Scientist: The target is KLTH0E03168p from Saccharomycetales: MAQFILQVPTFIYQLHDLGTSIMVAKKITWESIEGKEHPTLSPAFVSNGHVFTSGIIGSKYGTGEVSQQIEDQVHLAIQNLENVLAVAGSSLEQVFKVTMFISHAEYSKVVNEIYGQYFPQKPARSCVVVAFMDAAIKYELEAVATLE

The starting minibinder is: SVAELRRKFHEERANKVFEKIKEAQEKGEDVDLTGLGFATLRIIAKNLEEFSEDVQEKFKKYIPDYKALV

Modelled complex:
């Protein structure tokens, strides 16, 4: 019989409570989401029953390819977010705060139409128009979710 | 629909996991899954009936005790 040893690598940063308790934070690593290492940021952190993600774009794993279509970028960005949340032990349904960035104000309608299908719970949200470092990027979001 | 897109996205990830398990079995080795690999299997196992017949058959083949993931 082939043996499957399913190990979930979890690292918890914990400091002693001697009247100076410090919040425990668990880093979600690039390796854990099968992403490419980044020198200055992590995909997410877990702290006090919450998940805090980095900004996430609609890029394909492996190639880094970004569609020229705003709709495809929104779908893939939110699906990439779902993967990060799942590794952290959460889900799209547990998101209660979103910050979104779009490259042009005219994208707002189509973005909201797609976004609303993924987030029927209507998280607290900001959406702002920005200039992205890469002109191919049209959409980016970051989220806060509960583990409960 | 978004539900179908989400299921398809998870199924694509799961197929990569099944290939890793198959390769490990062929070598007589334990499989070393990433956090994402493990999380993908858990997501699917919670509602396996809602996924394609192909994925359901691969779960039976490669992860017969999948209910332990839930």
């Amino acid at each position: 019989m082939a043996q499957f040893i399913l190990q979930v690598p979890t690292f918890i940063y914990q400091l002693h409570d001697l009247g100076t308790s410090i919040m425990v934070a668990k880093k979600i690593t690039w390796e854990s989401i099968e992403g490419k290492e980044h020198p200055t940021l992590s995909p997410a952190f877990v702290s006090n029953g919450h998940v805090f993600t980095s900004g996430i774009i609609g890029s394909k794993y492996g190639t880094g390819e970004v569609s020229q279509q705003i709709e495809d970028q929104v779908h893939l960005a939110i699906q990439n977010l779902e993967n990060v949340l799942a590794v952290a032990g959460s889900s799209l349904e547990q998101v209660f705060k979103v910050t979104m960035f779009i490259s042009h104000a005219e994208y707002s309608k189509v973005v909201n139409e797609i976004y609303g299908q993924y987030f029927p719970q209507k998280p607290a949200r900001s959406c702002v128009v920005v200039a992205f470092m890469d002109a191919a990027i049209k959409y980016e979001l970051e989220a806060v979710a509960t583990l409960e | 629909s978004v539900a179908e897109l989400r299921r398809k996205f998870h199924e694509e990830r799961a197929n990569k996991v099944f290939e890793k398990i198959k390769e490990a079995q062929e070598k007589g080795e334990d499989v070393d899954l990433t956090g994402l690999g493990f999380a993908t299997l858990r997501i699917i196992a919670k509602n396996l009936e809602e996924f394609s017949e192909d994925v359901q058959e691969k779960f039976k083949k490669y992860i017969p005790d999948y209910k332990a993931l839930v």

All structures and effects on binding here are computed, not measured.

What happens with V to A at position 2 and Q to L at position 25, both in the binder's first helix?

Colleague: V2 rests against the target's Q117 and Y118, and Q25 against its F4. The pair is predicted to be very harmful, leaving no reliable binding pose. Alanine may be too small for its patch, but either replacement could be responsible.

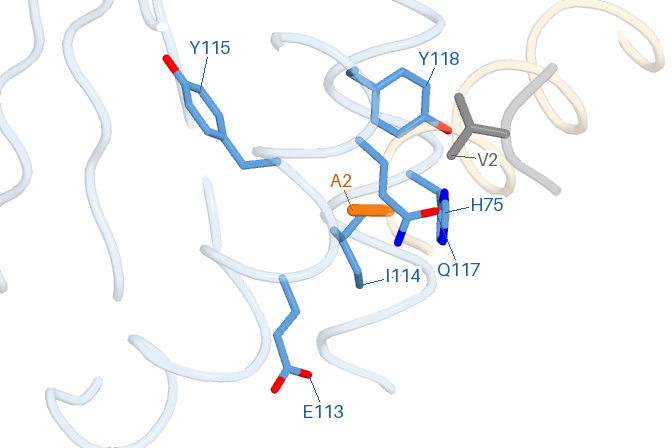
V to A at position 2, overlaid on the parent's pose near target H75, Q117 and Y118, with old side chains gray, new ones orange and target residues blue. Dashes in these pictures mark polar contacts in a single prediction; the text goes by what most predictions agree on, which may be fewer bonds.

Scientist: And R to E at position 13, with V to E at loop position 31?

Colleague: Neither original residue touches the target consistently. This variant is predicted to destabilize the complex. The binder shifts, E13 grazes target Y61 and N83, and E31 makes no lasting contact. Binder K20 gains a salt bridge to target E34, but added negative charge may be unwelcome near that glutamate.

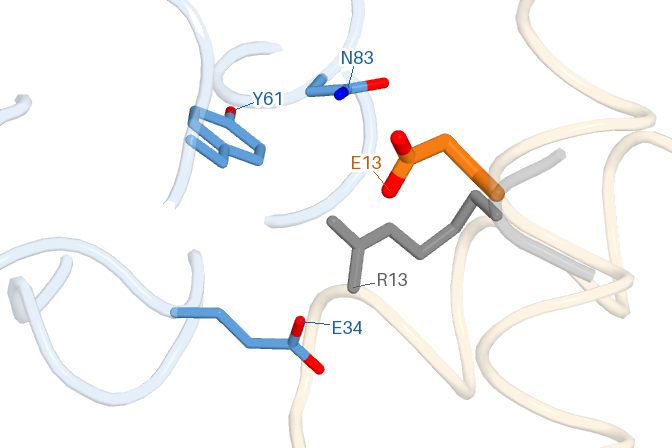
R to E at position 13, with target E34, Y61 and N83.

Scientist: In the second helix, what about F to L at position 38 and A to G at position 39?

Colleague: F38 lies against target V8, and A39 against A86 and V87. Together the replacements are predicted to be harmful. Both smaller residues only brush the target, and the binder moves, gaining hydrogen bonds elsewhere but losing the one from its T34 to target E34. Looser packing and glycine's flexibility are plausible causes.

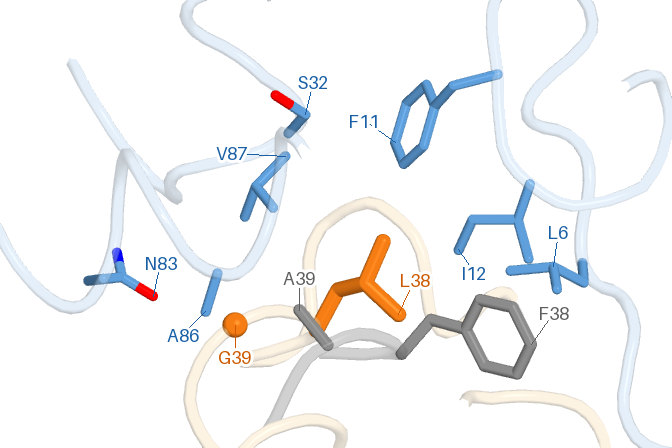
F to L at position 38 and A to G at position 39, with target residues including F11, A86 and V87.

Scientist: What does G to H at position 37 do?

Colleague: G37 just skims target E34. Histidine is predicted to destabilize the complex. It hydrogen-bonds to E34 and packs against it, but binder L36 loses its own contact there, so the ring may disturb its neighbor's fit.

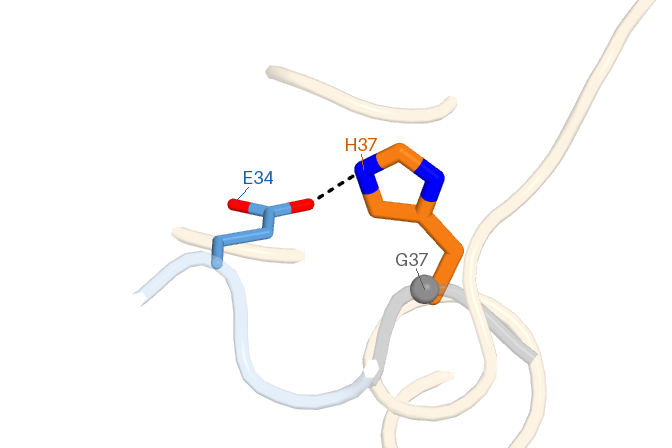
G to H at position 37, beside target E34.

Scientist: How about V to I at position 2 and G to P at position 35?

Colleague: V2 sits on target Q117 and Y118, while G35 forms a backbone hydrogen bond with target S32. This combination is predicted to be helpful and becomes the parent sequence. I2 keeps both contacts, and P35 packs against S32 in place of the hydrogen bond. Isoleucine may fill its site better and proline may stiffen the start of the second helix, though their contributions can't be separated.

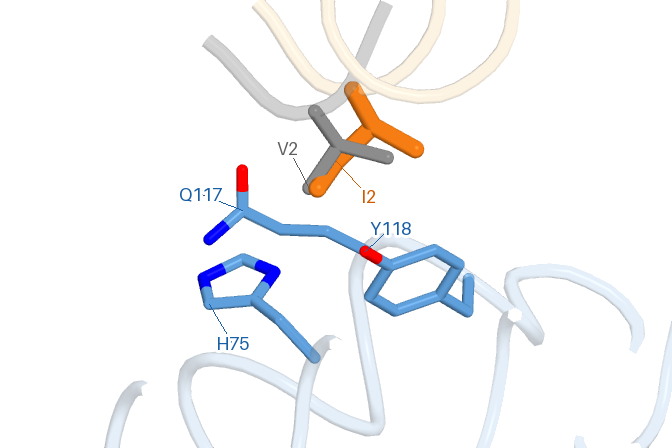
V to I at position 2, with target H75, Q117 and Y118.

Scientist: Suppose we make I to Y at position 2 and K to L at position 16.

Colleague: I2 covers target Q117 and Y118, and K16 has no stable partner. The variant is predicted to destabilize the complex severely. Y2 adds a hydrogen bond to Q117's backbone and L16 stays unengaged, while binder R6 loses its packing against Y118. Tyrosine may crowd that corner, although the leucine could also contribute.

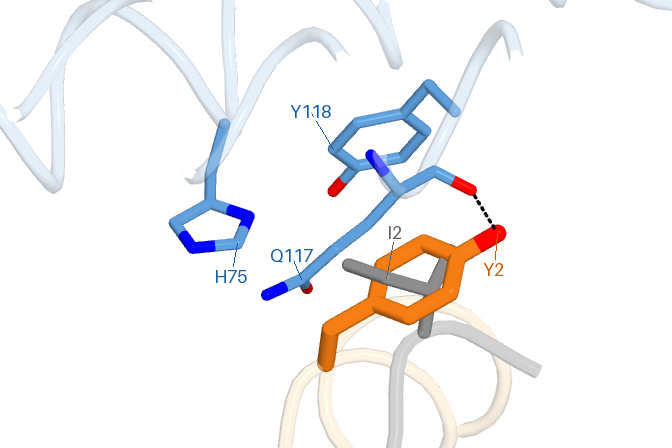
I to Y at position 2, with target H75, Q117 and Y118.

Scientist: What about V to L at position 31 and P to M at position 35?

Colleague: V31 has no regular contact, and P35 leans on target S32. These are predicted to be very harmful, and no dependable pose emerges. Losing proline's rigidity is one possible explanation.

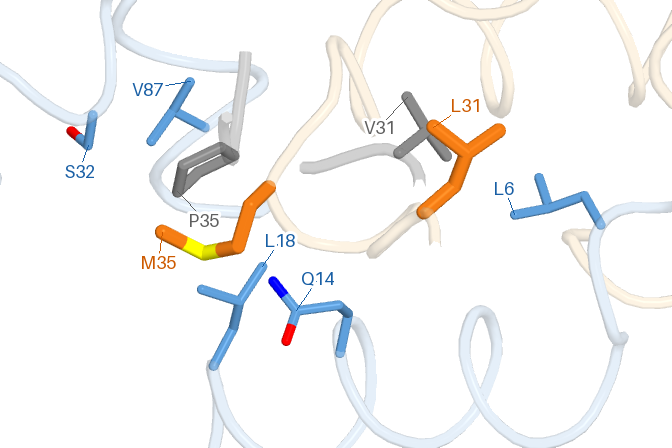
V to L at position 31 and P to M at position 35, overlaid on the parent's pose near target L6, Q14, L18, S32 and V87.

Scientist: And E to R at loop position 29, with A to H at position 39?

Colleague: E29 doesn't engage the target, whereas A39 nestles against its A86 and V87. The pair is predicted to destabilize the complex greatly. R29 remains uninvolved. H39 keeps alanine's contacts and hydrogen-bonds to A86's backbone, but the binder shifts, suggesting too little room for a ring.

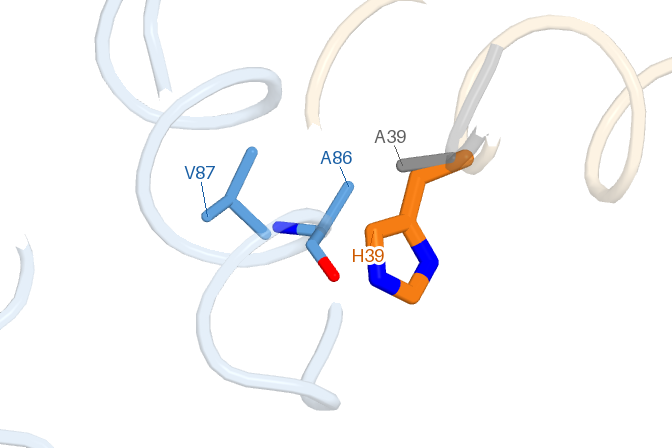
A to H at position 39, with target A86 and V87.

Scientist: What comes of F to L at position 38 with A to V at position 68, near the binder's end?

Colleague: In the current parent sequence, neither holds a steady contact. The variant is predicted to be harmless, but offers no gain and isn't kept. In a shifted pose, L38 meets target Q14, L15 and L18, while V68 finds no partner. This hints that glycine at position 39 was the earlier problem, though the parent sequence has since changed.

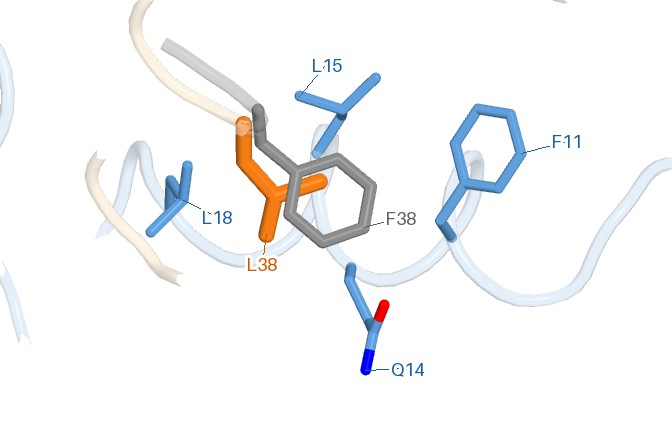
F to L at position 38, with target F11, Q14, L15 and L18.

Scientist: What about R to F at position 13, alone?

Colleague: R13 now forms a salt bridge with target E34 and lies against Y61. Phenylalanine is predicted to stabilize the complex, so it joins the parent sequence. The binder repositions, with F13 against Y61 and that salt bridge gone. Contact between aromatic rings probably suits this spot better than either charged residue.

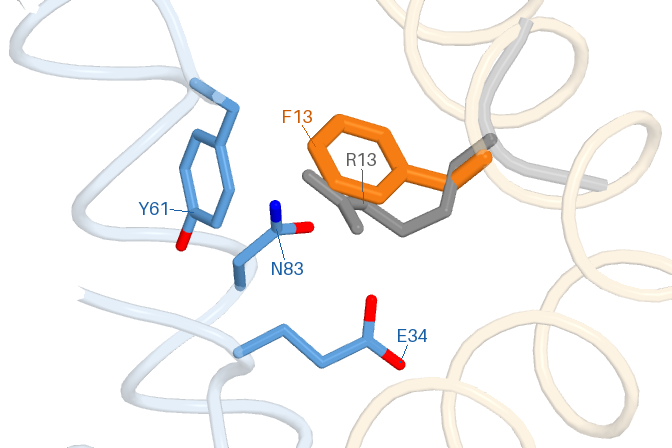
R to F at position 13, with target E34, Y61 and N83.

Scientist: And V to S at position 17 with G to D at position 37?

Colleague: V17 has no consistent contact, and G37 only grazes target E34. The two are predicted to be helpful, and both carry forward. S17 stays off the interface, and D37 puts negative charge near E34, which would normally repel it. The contacts don't explain this gain.

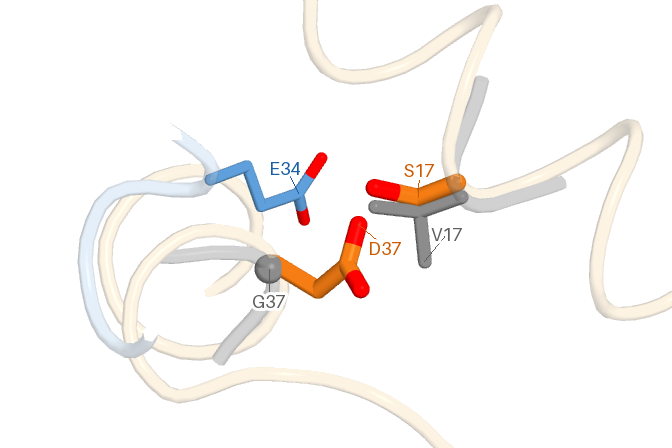
V to S at position 17 and G to D at position 37, with target E34.

Scientist: How does F to E at position 9 fare?

Colleague: F9 spans target L76, Q79 and N83. Glutamate is predicted to be highly harmful. It retains only Q79, and binder F13 and K16 both lose hold of target Y61. The broad nonpolar ring likely seats this stretch of helix in a way a charged side chain cannot.

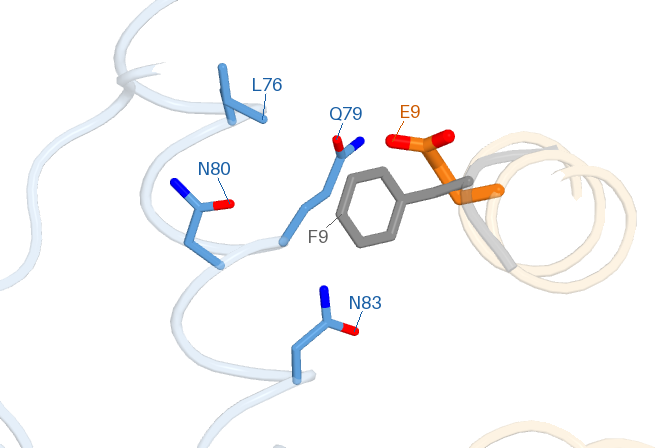
F to E at position 9, with target L76, Q79, N80 and N83.

Scientist: What about L to Q at position 5 and R to K at position 6?

Colleague: L5 lightly touches target H75 and Q79. R6 forms salt bridges with target E82 and E93 and lies against Y118. The replacements are predicted to destabilize the complex sharply. The pose moves, Q5 hydrogen-bonds to H75, and K6 keeps E82 and Y118 but loses E93. Arginine's wider charged group may be needed to reach both glutamates, though Q5 could share the blame.

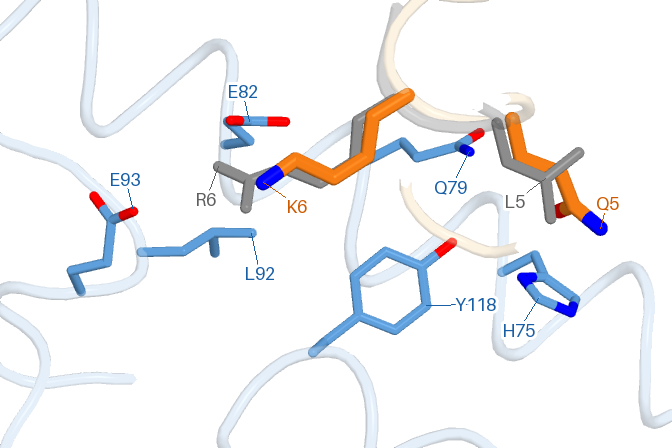
L to Q at position 5 and R to K at position 6, with target H75, Q79, E82, L92, E93 and Y118.

Scientist: And F to T at position 9 with P to K at position 35?

Colleague: F9 covers target L76, Q79 and N83, and P35 meets S32. This variant is predicted to be very harmful, with no convincing pose. Removing the ring was already costly with glutamate, so that may be enough to explain it.

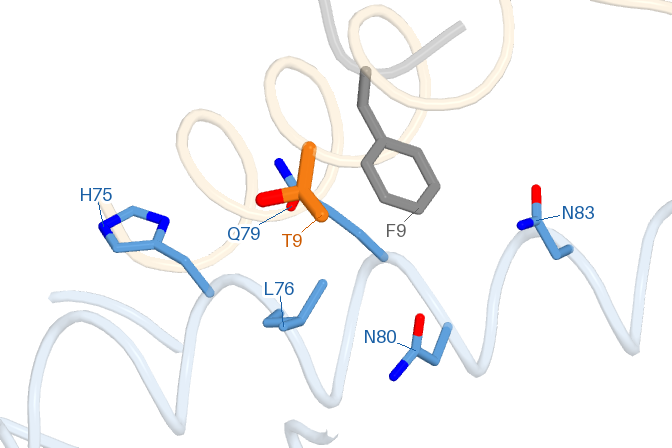
F to T at position 9, overlaid on the parent's pose near target L76, Q79 and N83.

Scientist: What of P to H at position 35 and I to L at position 43, further along that helix?

Colleague: P35 rests on target S32, and I43 just reaches A86. Together they are predicted to destabilize the complex badly, and the binder's placement becomes uncertain. I43's contact is so light that losing proline seems the likelier cause.

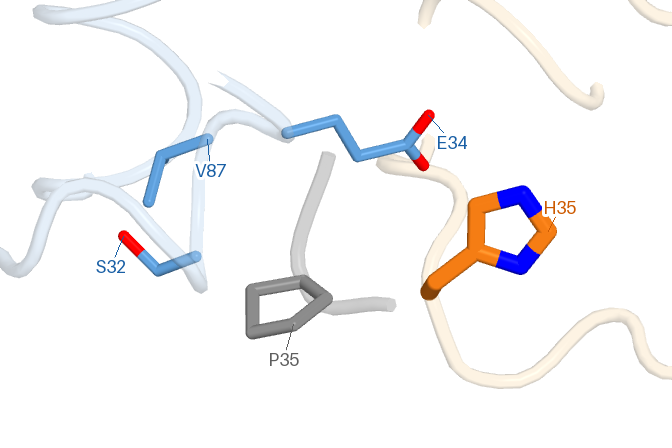
P to H at position 35, overlaid on the parent's pose near target S32, E34 and V87.

Scientist: How about H to I at position 10 and K to R at position 16?

Colleague: H10 hydrogen-bonds to target E82 and packs against it, while K16 lies on Y61. The pair is predicted to be strongly harmful. R16 adds a salt bridge to target E34 and a hydrogen bond to Y61, but I10 hardly reaches E82. Depriving that glutamate of a polar partner may outweigh the additions.

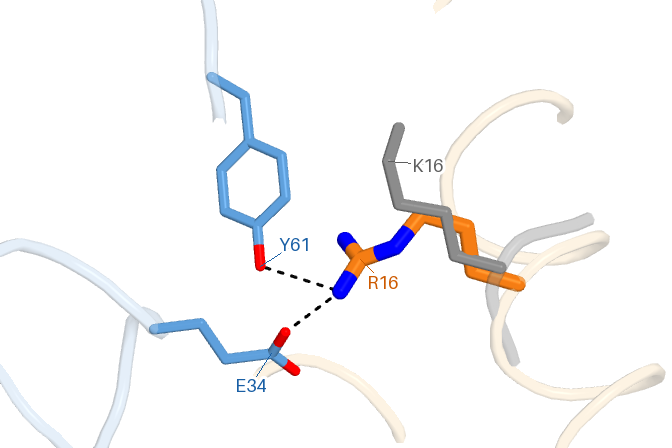
K to R at position 16, with target E34 and Y61.

Scientist: And E to D at position 12 with P to R at position 35?

Colleague: E12 has no lasting contact, and P35 sits against target S32. This is predicted to be very harmful, giving no trustworthy pose. Methionine, lysine, histidine and arginine at position 35 all share that result, which suggests long or bulky residues fit poorly, although each comes with a second replacement.

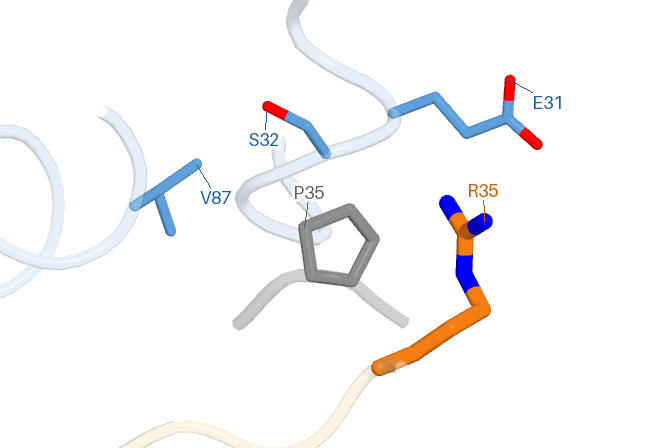
P to R at position 35, overlaid on the parent's pose near target E31, S32 and V87.

Scientist: What does L to W at position 36 do?

Colleague: L36 forms a backbone hydrogen bond with target S32 and tucks among I33, E34, N83 and V87. Tryptophan is predicted to destabilize the complex greatly. It keeps those contacts, but binder K16 loses target Y61. The larger ring may strain the fit, though the contacts explain little of so large an effect.

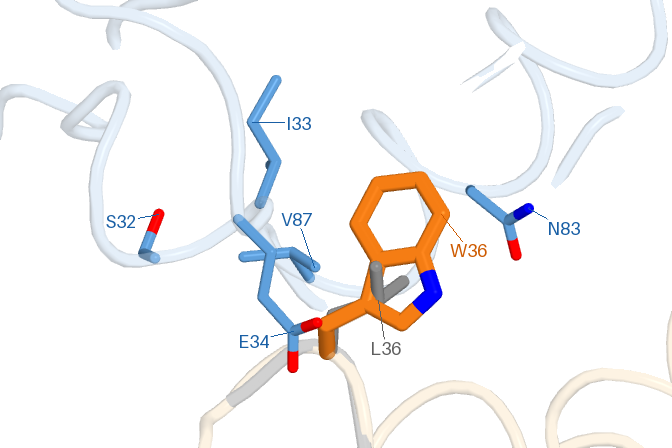
L to W at position 36, with target S32, I33, E34, N83 and V87.

Scientist: Which design comes out best overall?

Colleague: The one carrying I2, F13, S17, P35 and D37, which has a confidently modelled interface and is predicted to bind far better than the start: SIAELRRKFHEEFANKSFEKIKEAQEKGEDVDLTPLDFATLRIIAKNLEEFSEDVQEKFKKYIPDYKALV

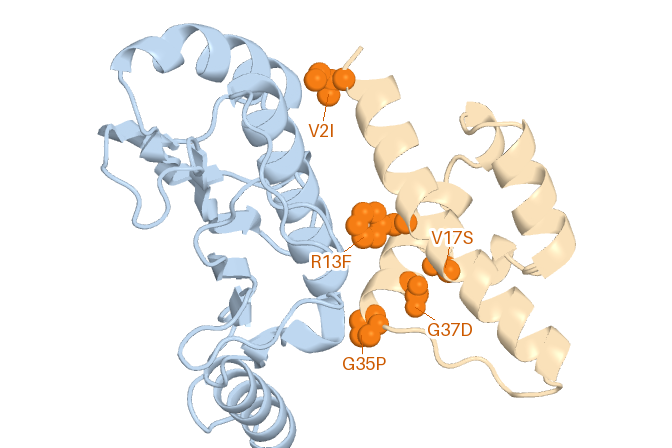
The final complex, with the target pale blue, the binder pale orange and side chains that differ from the start as orange spheres.

Scientist: So what does this target want from a binder?

Colleague: Along the first helix, the predictions favor a medium-sized nonpolar residue at position 2 against target Q117 and Y118, arginine at 6 for E82 and E93, and a hydrogen-bonding residue at 10 for E82. They also favor phenylalanine at 9 over target L76, Q79 and N83, and at 13 against Y61. In the second helix, they favor proline at 35 beside target S32, leucine at 36 between I33 and V87, and alanine at 39 against A86 and V87. Binder K20 and T34 supply polar partners for target E34.

The clearest things to avoid are glutamate at 9, tryptophan at 36 and histidine at 37. Paired replacements also argue against bulky residues at 2, 35 and 39. Across these predictions, keeping the existing fit tends to matter more than adding a hydrogen bond or salt bridge.